Tuning a nanobody against a MarR family regulator

The target was a MarR family transcriptional regulator from Halobacteriales: MFEEAARDEEPTSGWGTVATHDEAPAVIDTLLRLDPEERYTKTELSEAAGVALKTLYLDGTLDHLAASGLLEKEETEGEETLFAVAADSDVYRAAAAFDDAVGDRLADESE

The starting nanobody, numbered sequentially rather than by an antibody scheme, was: QVQLQESGGGLVQAGGSLRLSCAASGNTFSLRDMGWYRQAPGKEREFVAAILDGDSTLYADSVKGRFTISRDNAKNTVYLQMNSLKPEDTAVYYCASWSEIYWGQGTQVTVSS

The two are predicted to dock like this:
């Protein structure tokens, strides 16, 4: 919360935006492996990503990833917020393609 | 537009208890995660406790076991029960909403030894 004003003005790139949240890479890696047909609570995402719930809360990581097109938030009055991977998003597809390309290159180099 | 109003602060002896309240008014649909922060003179504002919209609770290590956050959604009100107060808990306490950067005016808590 204390630093939000400073961050509003800086990133003009997708990777620059991801870089404003230290835990975003770990959460993105997790999102790429989650079932796109399922819905998850904040606690379930925290556990799946191995990132403490307090850290996700204080950094605003999940809201940031939703704004970036990697998550979808489902907010219903009187119910806990649920999240789904934004599997139809261009951003999600690009992230998945990046992950595959890096993985392929690393597998070739280990040979 | 959302307004947050803290109350319940005051002067209390070490070991005593206080209960802070944060009443929300306006368009409160977006107030899903609520928290308490505090700022002592000459220090930066620090996280105290939060209650998330699944009723998960989070606490700073310095207050865990002594403070309890809760809420009454029918009243749009969040509470902070502060027990076993210590002089280092002396601060202005602020209620805040994470999803919509809203802050209250603060309520002074002073713990004397």
């Amino acid at each position: 919360m204390f630093e939000e004003a400073a961050r509003d003005e800086e990133p003009t790139s997708g990777w620059g935006t991801v870089a404003t949240h230290d835990e975003a890479p770990a959460v993105i890696d997790t999102l790429l492996r989650l079932d796109p047909e399922e819905r998850y609570t904040k606690t379930e995402l925290s556990e799946a990503a191995g990132v403490a719930l307090k850290t996700l809360y204080l950094d605003g990581t999940l809201d940031h990833l939703a704004a970036s097109g990697l998550l979808e938030k489902e907010e219903t009055e009187g119910e806990e917020t649920l999240f789904a991977v934004a599997a139809d998003s261009d951003v999600y597809r690009a992230a998945a393609a990046f992950d595959d390309a890096v993985g392929d290159r690393l597998a070739d180099e280990s040979e | 537009q959302v307004q947050l109003q803290e109350s319940g602060g005051g002067l209390v002896q070490a070991g005593g208890s206080l209960r802070l309240s944060c009443a929300a008014s306006g368009n409160t649909f977006s107030l899903r995660d609520m928290g308490w922060y505090r700022q002592a003179p000459g220090k930066e504002r620090e996280f105290v406790a939060a209650i998330l919209d699944g009723d998960s609770t989070l606490y700073a290590d310095s207050v865990k076991g002594r403070f309890t956050i809760s809420r009454d959604n029918a009243k749009n009100t969040v509470y902070l029960q502060m027990n076993s107060l210590k002089p280092e808990d002396t601060a202005v306490y602020y209620c805040a909403s994470w999803s919509e950067i809203y802050w209250g005016q603060g309520t002074q808590v002073t713990v004397s030894s």

All structures and outcomes here are computed predictions, plausible but never measured.

When Leu52Met + Ser56Ala was introduced, the predicted complex was far weaker. In the binder's CDR2 loop, Leu52 had rested against the target's Leu53 and Tyr57, while Ser56 only grazed target Thr43 and Leu53. The longer, more flexible methionine may have fitted that hydrophobic patch poorly, but the design could not be placed reliably on the target, and either swap could have been responsible.

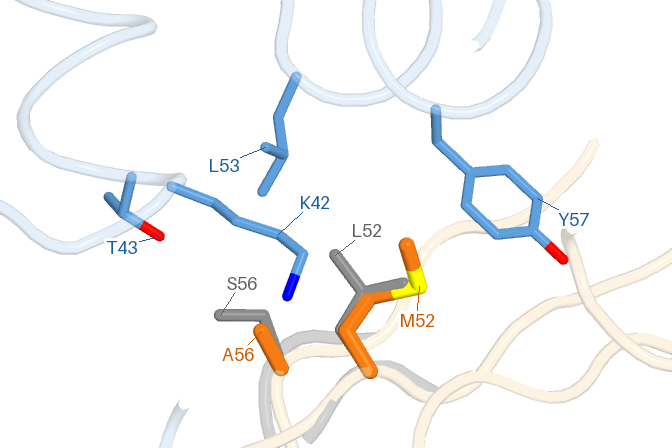
Leu52Met + Ser56Ala overlaid on the earlier pose near target Leu53 and Tyr57, with old side chains gray, new ones orange and target residues blue. These views use one predicted model apiece and draw its polar contacts as dashes; some don't hold up in repeat predictions, and the text doesn't count them.

Phe29Leu + Tyr59Gln sent predicted affinity sharply down. The binder's Phe29, in CDR1, had brushed target Glu75 and Glu77, and its Tyr59, in CDR2, had hydrogen-bonded through its backbone to target Lys54. Glutamine has the same backbone, so these contacts do not readily explain why no dependable binding position remained.

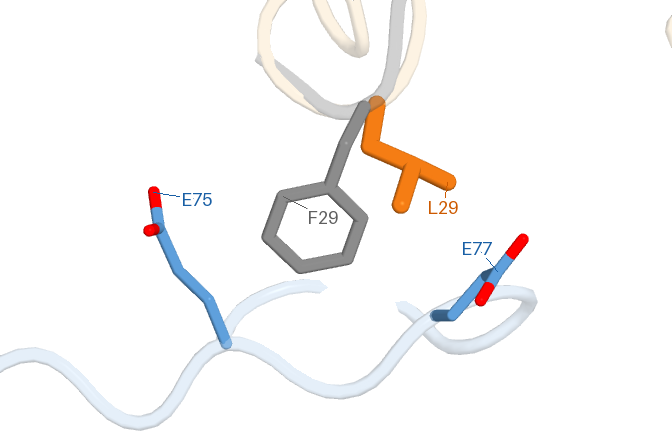
Phe29Leu overlaid on the earlier pose beside target Glu75 and Glu77.

With Phe29Glu + Arg32Asn, the binder was predicted to grip much worse. Its Arg32, in CDR1, had lain against target Glu75 and hydrogen-bonded to target Thr81 and the backbone of Thr76 and Glu79. A long, positive side chain suits this acidic loop. Asparagine probably fell short, while the new glutamate may have added repulsion.

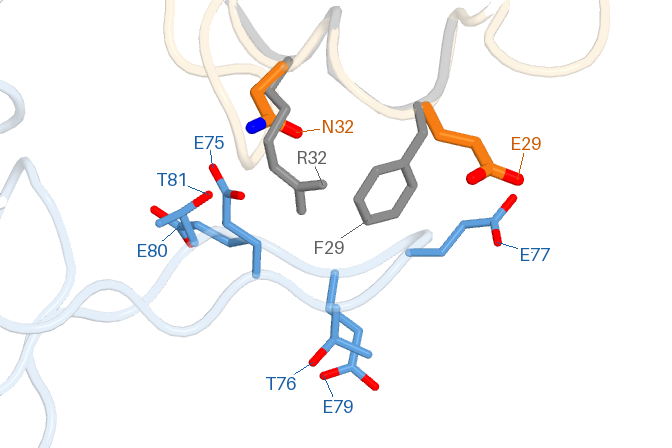
Phe29Glu + Arg32Asn overlaid on the earlier pose by target Glu75, Glu77 and Thr81.

Introducing Asp53Gly + Ala96Val gave far looser modelled binding. The binder's Asp53, in CDR2, had formed a salt bridge with target Lys42 and hydrogen bonds to the side chain and backbone of target Thr81. Glycine removed the carboxylate, a likelier cause than the change at CDR3's Ala96, which had no consistent target contact.

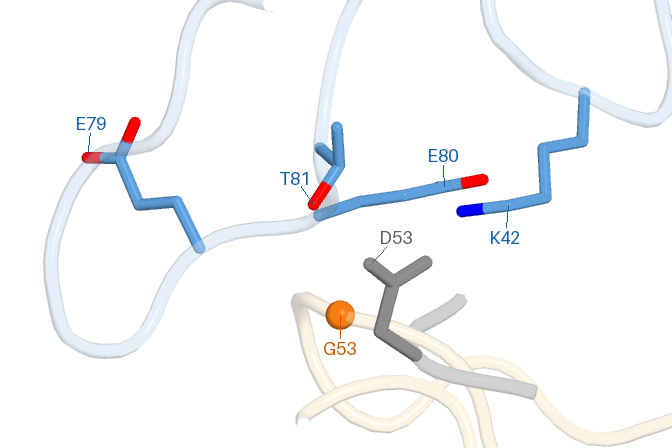
Asp53Gly among target Lys42, Glu80 and Thr81.

When Gly54Pro + Ser97Tyr went in, the computed complex was much weaker. The binder's Gly54 had only skimmed target Glu80, and Ser97, in CDR3, had no lasting contact, so the interface offers little explanation. Proline may have strained CDR2, or the bulky tyrosine may have disturbed its neighbors.

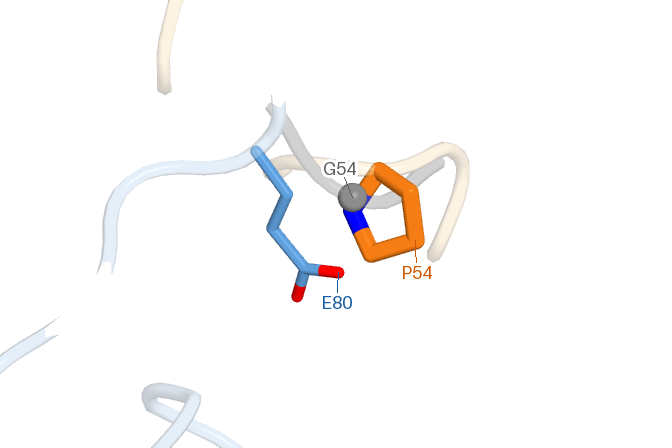
Gly54Pro beside target Glu80.

Predicted affinity fell steeply with Asp33Ser + Leu52Val. The binder's Asp33, in CDR1, had made another salt bridge to target Lys42 and touched target Tyr57. Serine could not supply that charge, and the shorter valine probably reached less of the target's Leu53 and Tyr57.

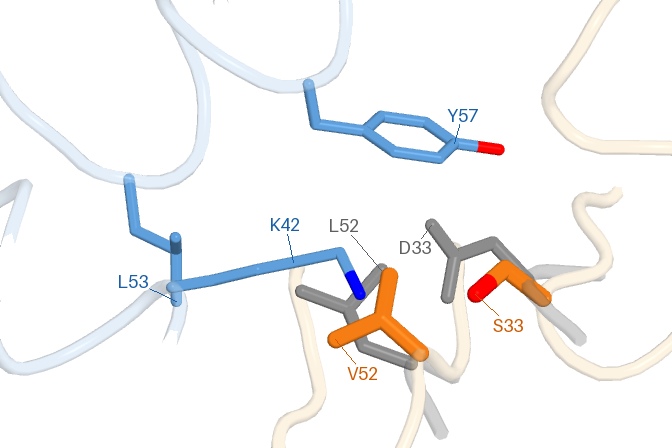
Asp33Ser + Leu52Val overlaid on the earlier pose near target Lys42, Leu53 and Tyr57.

With Ser56Asn + Tyr59Arg, the binder's expected grip was far worse. Its Ser56 had sat at the fringe of the interface, and its Tyr59 had bonded through the backbone to target Lys54. Arginine might have repelled that lysine, but since the glutamine design also suffered, the tyrosine ring may instead help support CDR2.

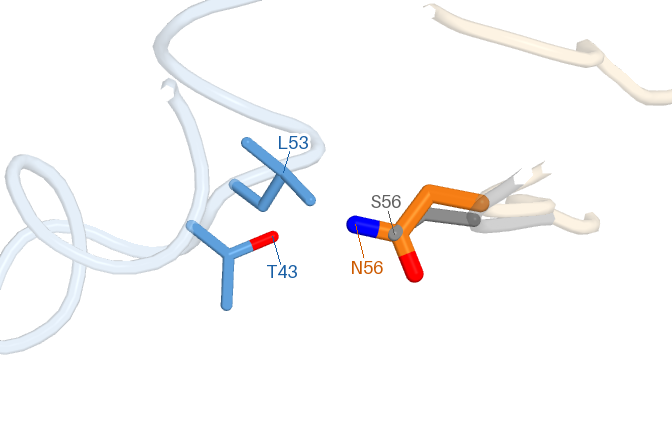
Ser56Asn overlaid on the earlier pose beside target Thr43 and Leu53.

Introducing Arg32Asn + Ala96Val led to much looser predicted binding. Both swaps had appeared with other partners, with the same result. Losing the arginine's hydrogen bonds to the target's acidic loop is the simplest explanation, although harm from valine within the binder cannot be excluded.

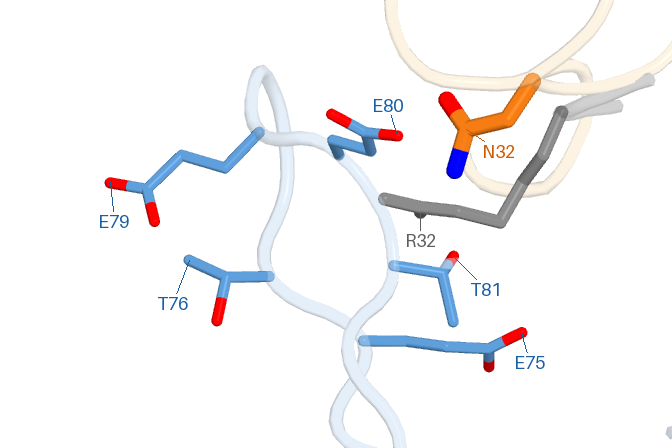
Arg32Asn overlaid on the earlier pose by target Glu75, Thr76, Glu79 and Thr81.

When Trp98His + Ile101Tyr was introduced in CDR3, the predicted complex was tighter, and this replaced the starting nanobody as the best design so far. The binder's Trp98 had leaned on target Tyr57 and Gly60. Histidine kept a ring against Tyr57 and added a hydrogen bond to target Asp63, suggesting that a smaller, polar ring suited this spot. The binder's Ile101 had grazed target Met1, whereas Tyr101 made no consistent contact. The swaps were not tested separately, and both were carried forward.

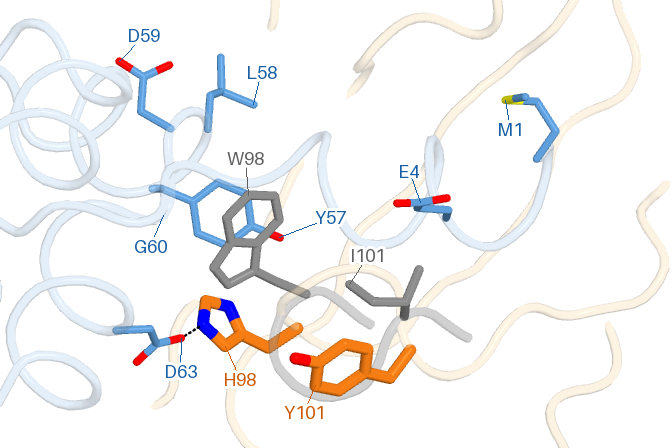
Trp98His + Ile101Tyr with target Met1, Tyr57, Gly60 and Asp63.

Gly35Arg + Leu52Ala took predicted affinity far below that of the best design so far. The binder's Gly35, in CDR1, had lain just within reach of target Tyr57, where arginine may have had no room. Alanine also removed most of the side chain that had covered target Leu53 and Tyr57.

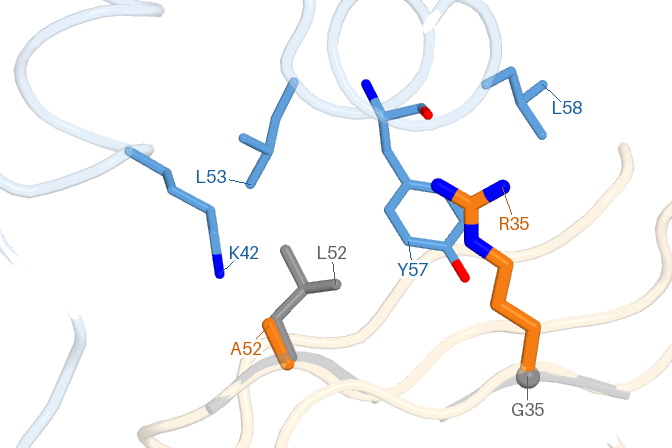
Gly35Arg + Leu52Ala overlaid on the earlier pose near target Leu53 and Tyr57.

With Gly54Asp + Leu58Phe in CDR2, the modelled grip was much worse. The binder's Leu58 had nestled against target Leu53, Lys54 and Tyr57, but phenylalanine kept only the first two. The new Asp54 gained a hydrogen bond to target Thr43 while bringing negative charge close to target Glu80. The binder shifted, and its framework Asp61 lost a salt bridge with target Lys54. Those costs apparently outweighed the new bond.

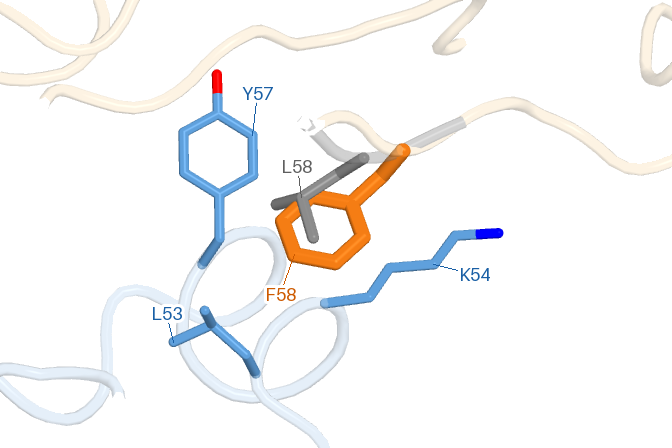
Leu58Phe with target Leu53, Lys54 and Tyr57.

Introducing Asp33Gln + His98Val gave far looser computed binding, with no reliable placement on the target. Glutamine, like serine before it, lacked the charge that binder Asp33 had used to pair with target Lys42. Valine offered neither a ring for target Tyr57 nor a side-chain hydrogen bond for target Asp63. Either loss could have mattered.

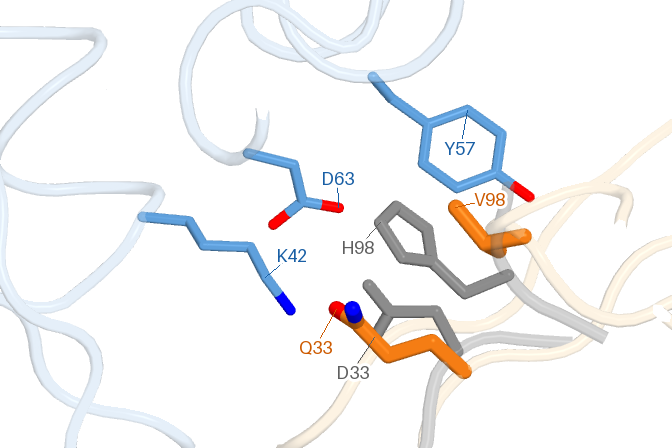
Asp33Gln + His98Val overlaid on the earlier pose near target Lys42, Tyr57 and Asp63.

When Asp55Gly + Ser56Glu went into CDR2, the predicted complex was tighter, and both swaps joined the best design so far. Where serine had hardly reached the target, Glu56 hydrogen-bonded to target Thr43 and lay against target Leu53, despite the nearby negative charge of target Glu80. The binder's framework Tyr37 also gained a hydrogen bond to target Tyr57, though its His98 no longer showed the bond to target Asp63. Binder position 55 had no consistent contact before or after, but glycine may have contributed by relaxing the loop or offsetting the added charge.

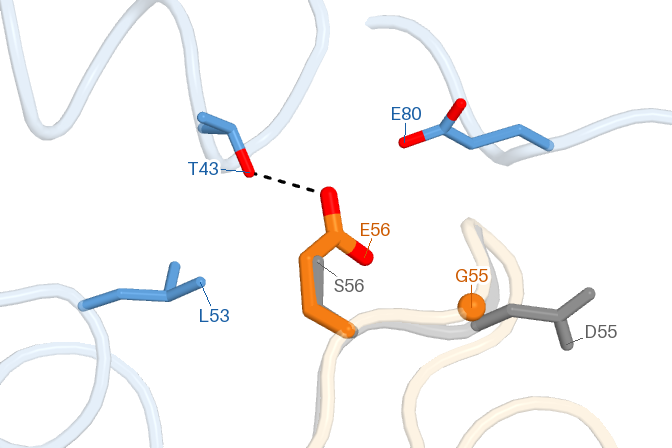
Asp55Gly + Ser56Glu with target Thr43, Leu53 and Glu80.

Leu52Ile + Leu58Thr brought a large drop in predicted affinity. Both binder leucines had pressed against target Leu53 and Tyr57, with Leu52 now also reaching target Lys42. Isoleucine and threonine branch closer to the backbone, and threonine is also shorter and more polar, so they probably matched this surface less well.

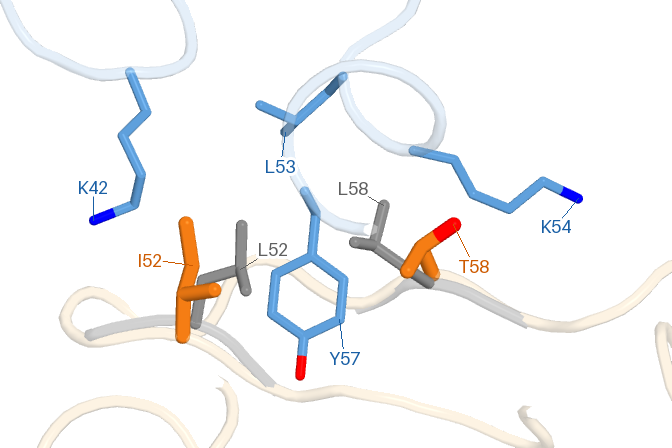
Leu52Ile + Leu58Thr overlaid on the earlier pose near target Lys42, Leu53, Lys54 and Tyr57.

With Leu52Met + Leu58Trp, the binder was expected to grip far worse. Both replacements were hydrophobic, yet no dependable binding position emerged. Tryptophan may have crowded the target helix bearing Leu53, Lys54 and Tyr57. Every design that replaced either binder leucine fared badly, suggesting that shape mattered here as well as hydrophobicity.

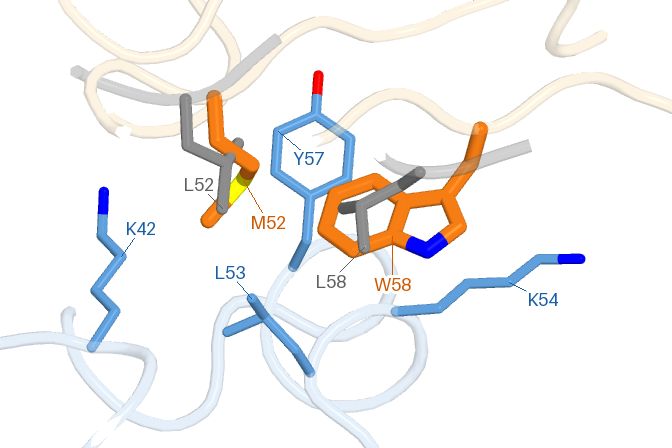
Leu52Met + Leu58Trp with target Lys42, Leu53, Lys54 and Tyr57.

Introducing Arg32Ser + His98Ile led to much looser modelled binding. Serine, like asparagine, was probably too short to reproduce binder Arg32's hydrogen bonds to target Thr81 and the Glu79 backbone. Isoleucine, like valine, took away the ring that had rested on target Tyr57.

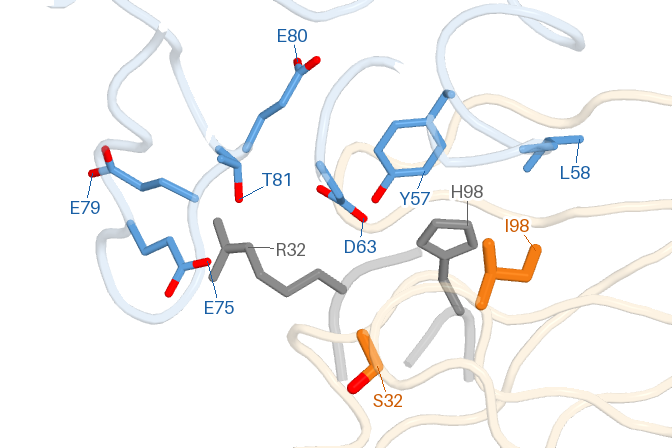
Arg32Ser + His98Ile with target Tyr57, Glu75, Glu79 and Thr81.

When Ala50Leu + Glu56Asp was introduced in CDR2, the computed complex was far weaker. The binder's small Ala50 had already been touching target Tyr57, so leucine may not have fitted. Aspartate kept the charge of binder Glu56 but, being one carbon shorter, may have missed target Thr43 and Leu53.

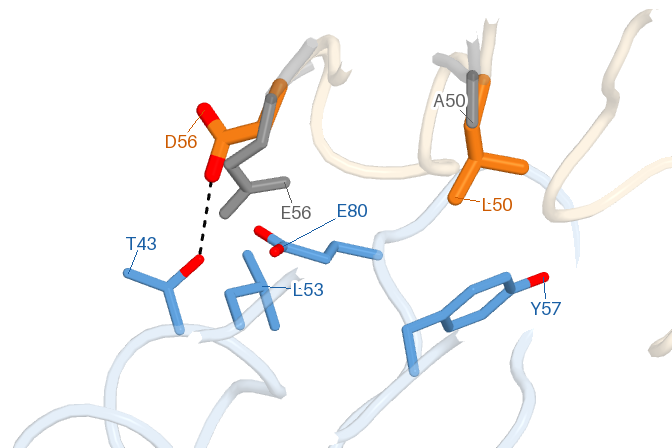
Ala50Leu + Glu56Asp with target Thr43, Leu53, Tyr57 and Glu80.

Phe29Met + Asp33Trp lowered predicted affinity greatly. In the best design so far, binder Phe29 had settled against target Thr76 and Glu77, a fit that methionine may not have matched. Tryptophan replaced binder Asp33's charge with a bulky ring, ruling out its salt bridge to target Lys42, as serine and glutamine had.

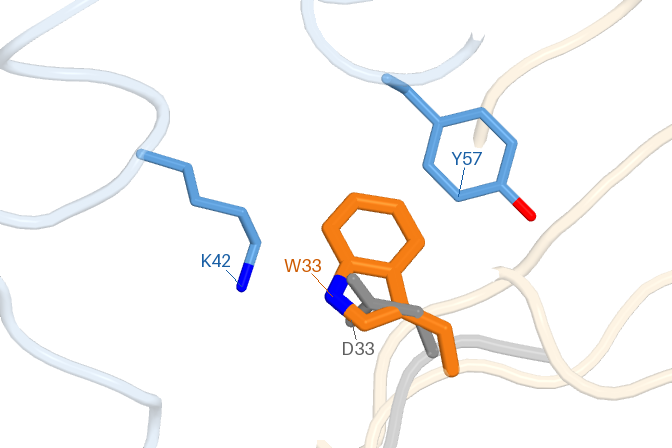
Asp33Trp overlaid on the earlier pose beside target Lys42 and Tyr57.

The best design overall carried Asp55Gly + Ser56Glu + Trp98His + Ile101Tyr, had a confidently modelled interface, and was predicted to bind far better than the starting nanobody: QVQLQESGGGLVQAGGSLRLSCAASGNTFSLRDMGWYRQAPGKEREFVAAILDGGETLYADSVKGRFTISRDNAKNTVYLQMNSLKPEDTAVYYCASHSEYYWGQGTQVTVSS

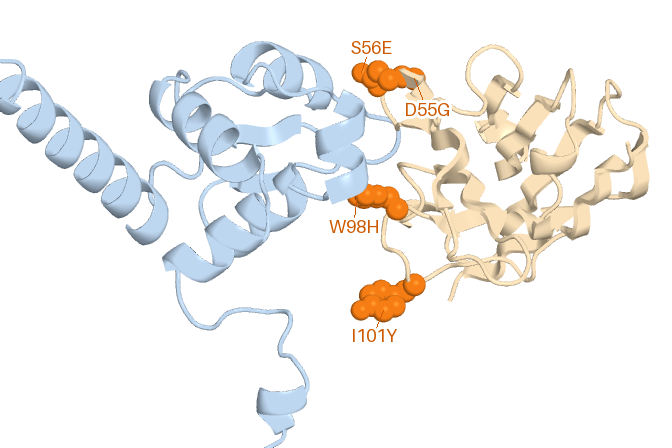
The whole final complex, with the target pale blue, the binder pale orange and the side chains that differ from the start as orange spheres.

Because every swap came with a partner, the lessons for single positions are inferences. Around the target's Leu53 and Tyr57, the predictions favor a closely fitted binder surface: leucines at 52 and 58, small residues at 35 and 50, and a ring such as histidine at 98, supported by framework Phe47 and Tyr37. Around that core they favor complementary charges, with binder Asp33 and Asp53 meeting target Lys42, binder Asp61 meeting target Lys54, and binder Arg32 reaching into the acidic loop from target Glu75 to Thr81. They also favor a glutamate at binder position 56, long enough to reach target Thr43, alongside glycine at 55. They argue against neutralizing the binder's Asp33 or Asp53, shortening its Arg32, reshaping either leucine or adding bulk beside target Tyr57. Designs that replaced binder Phe29, Gly54 or Tyr59 also fared poorly, so the predictions favor keeping those too.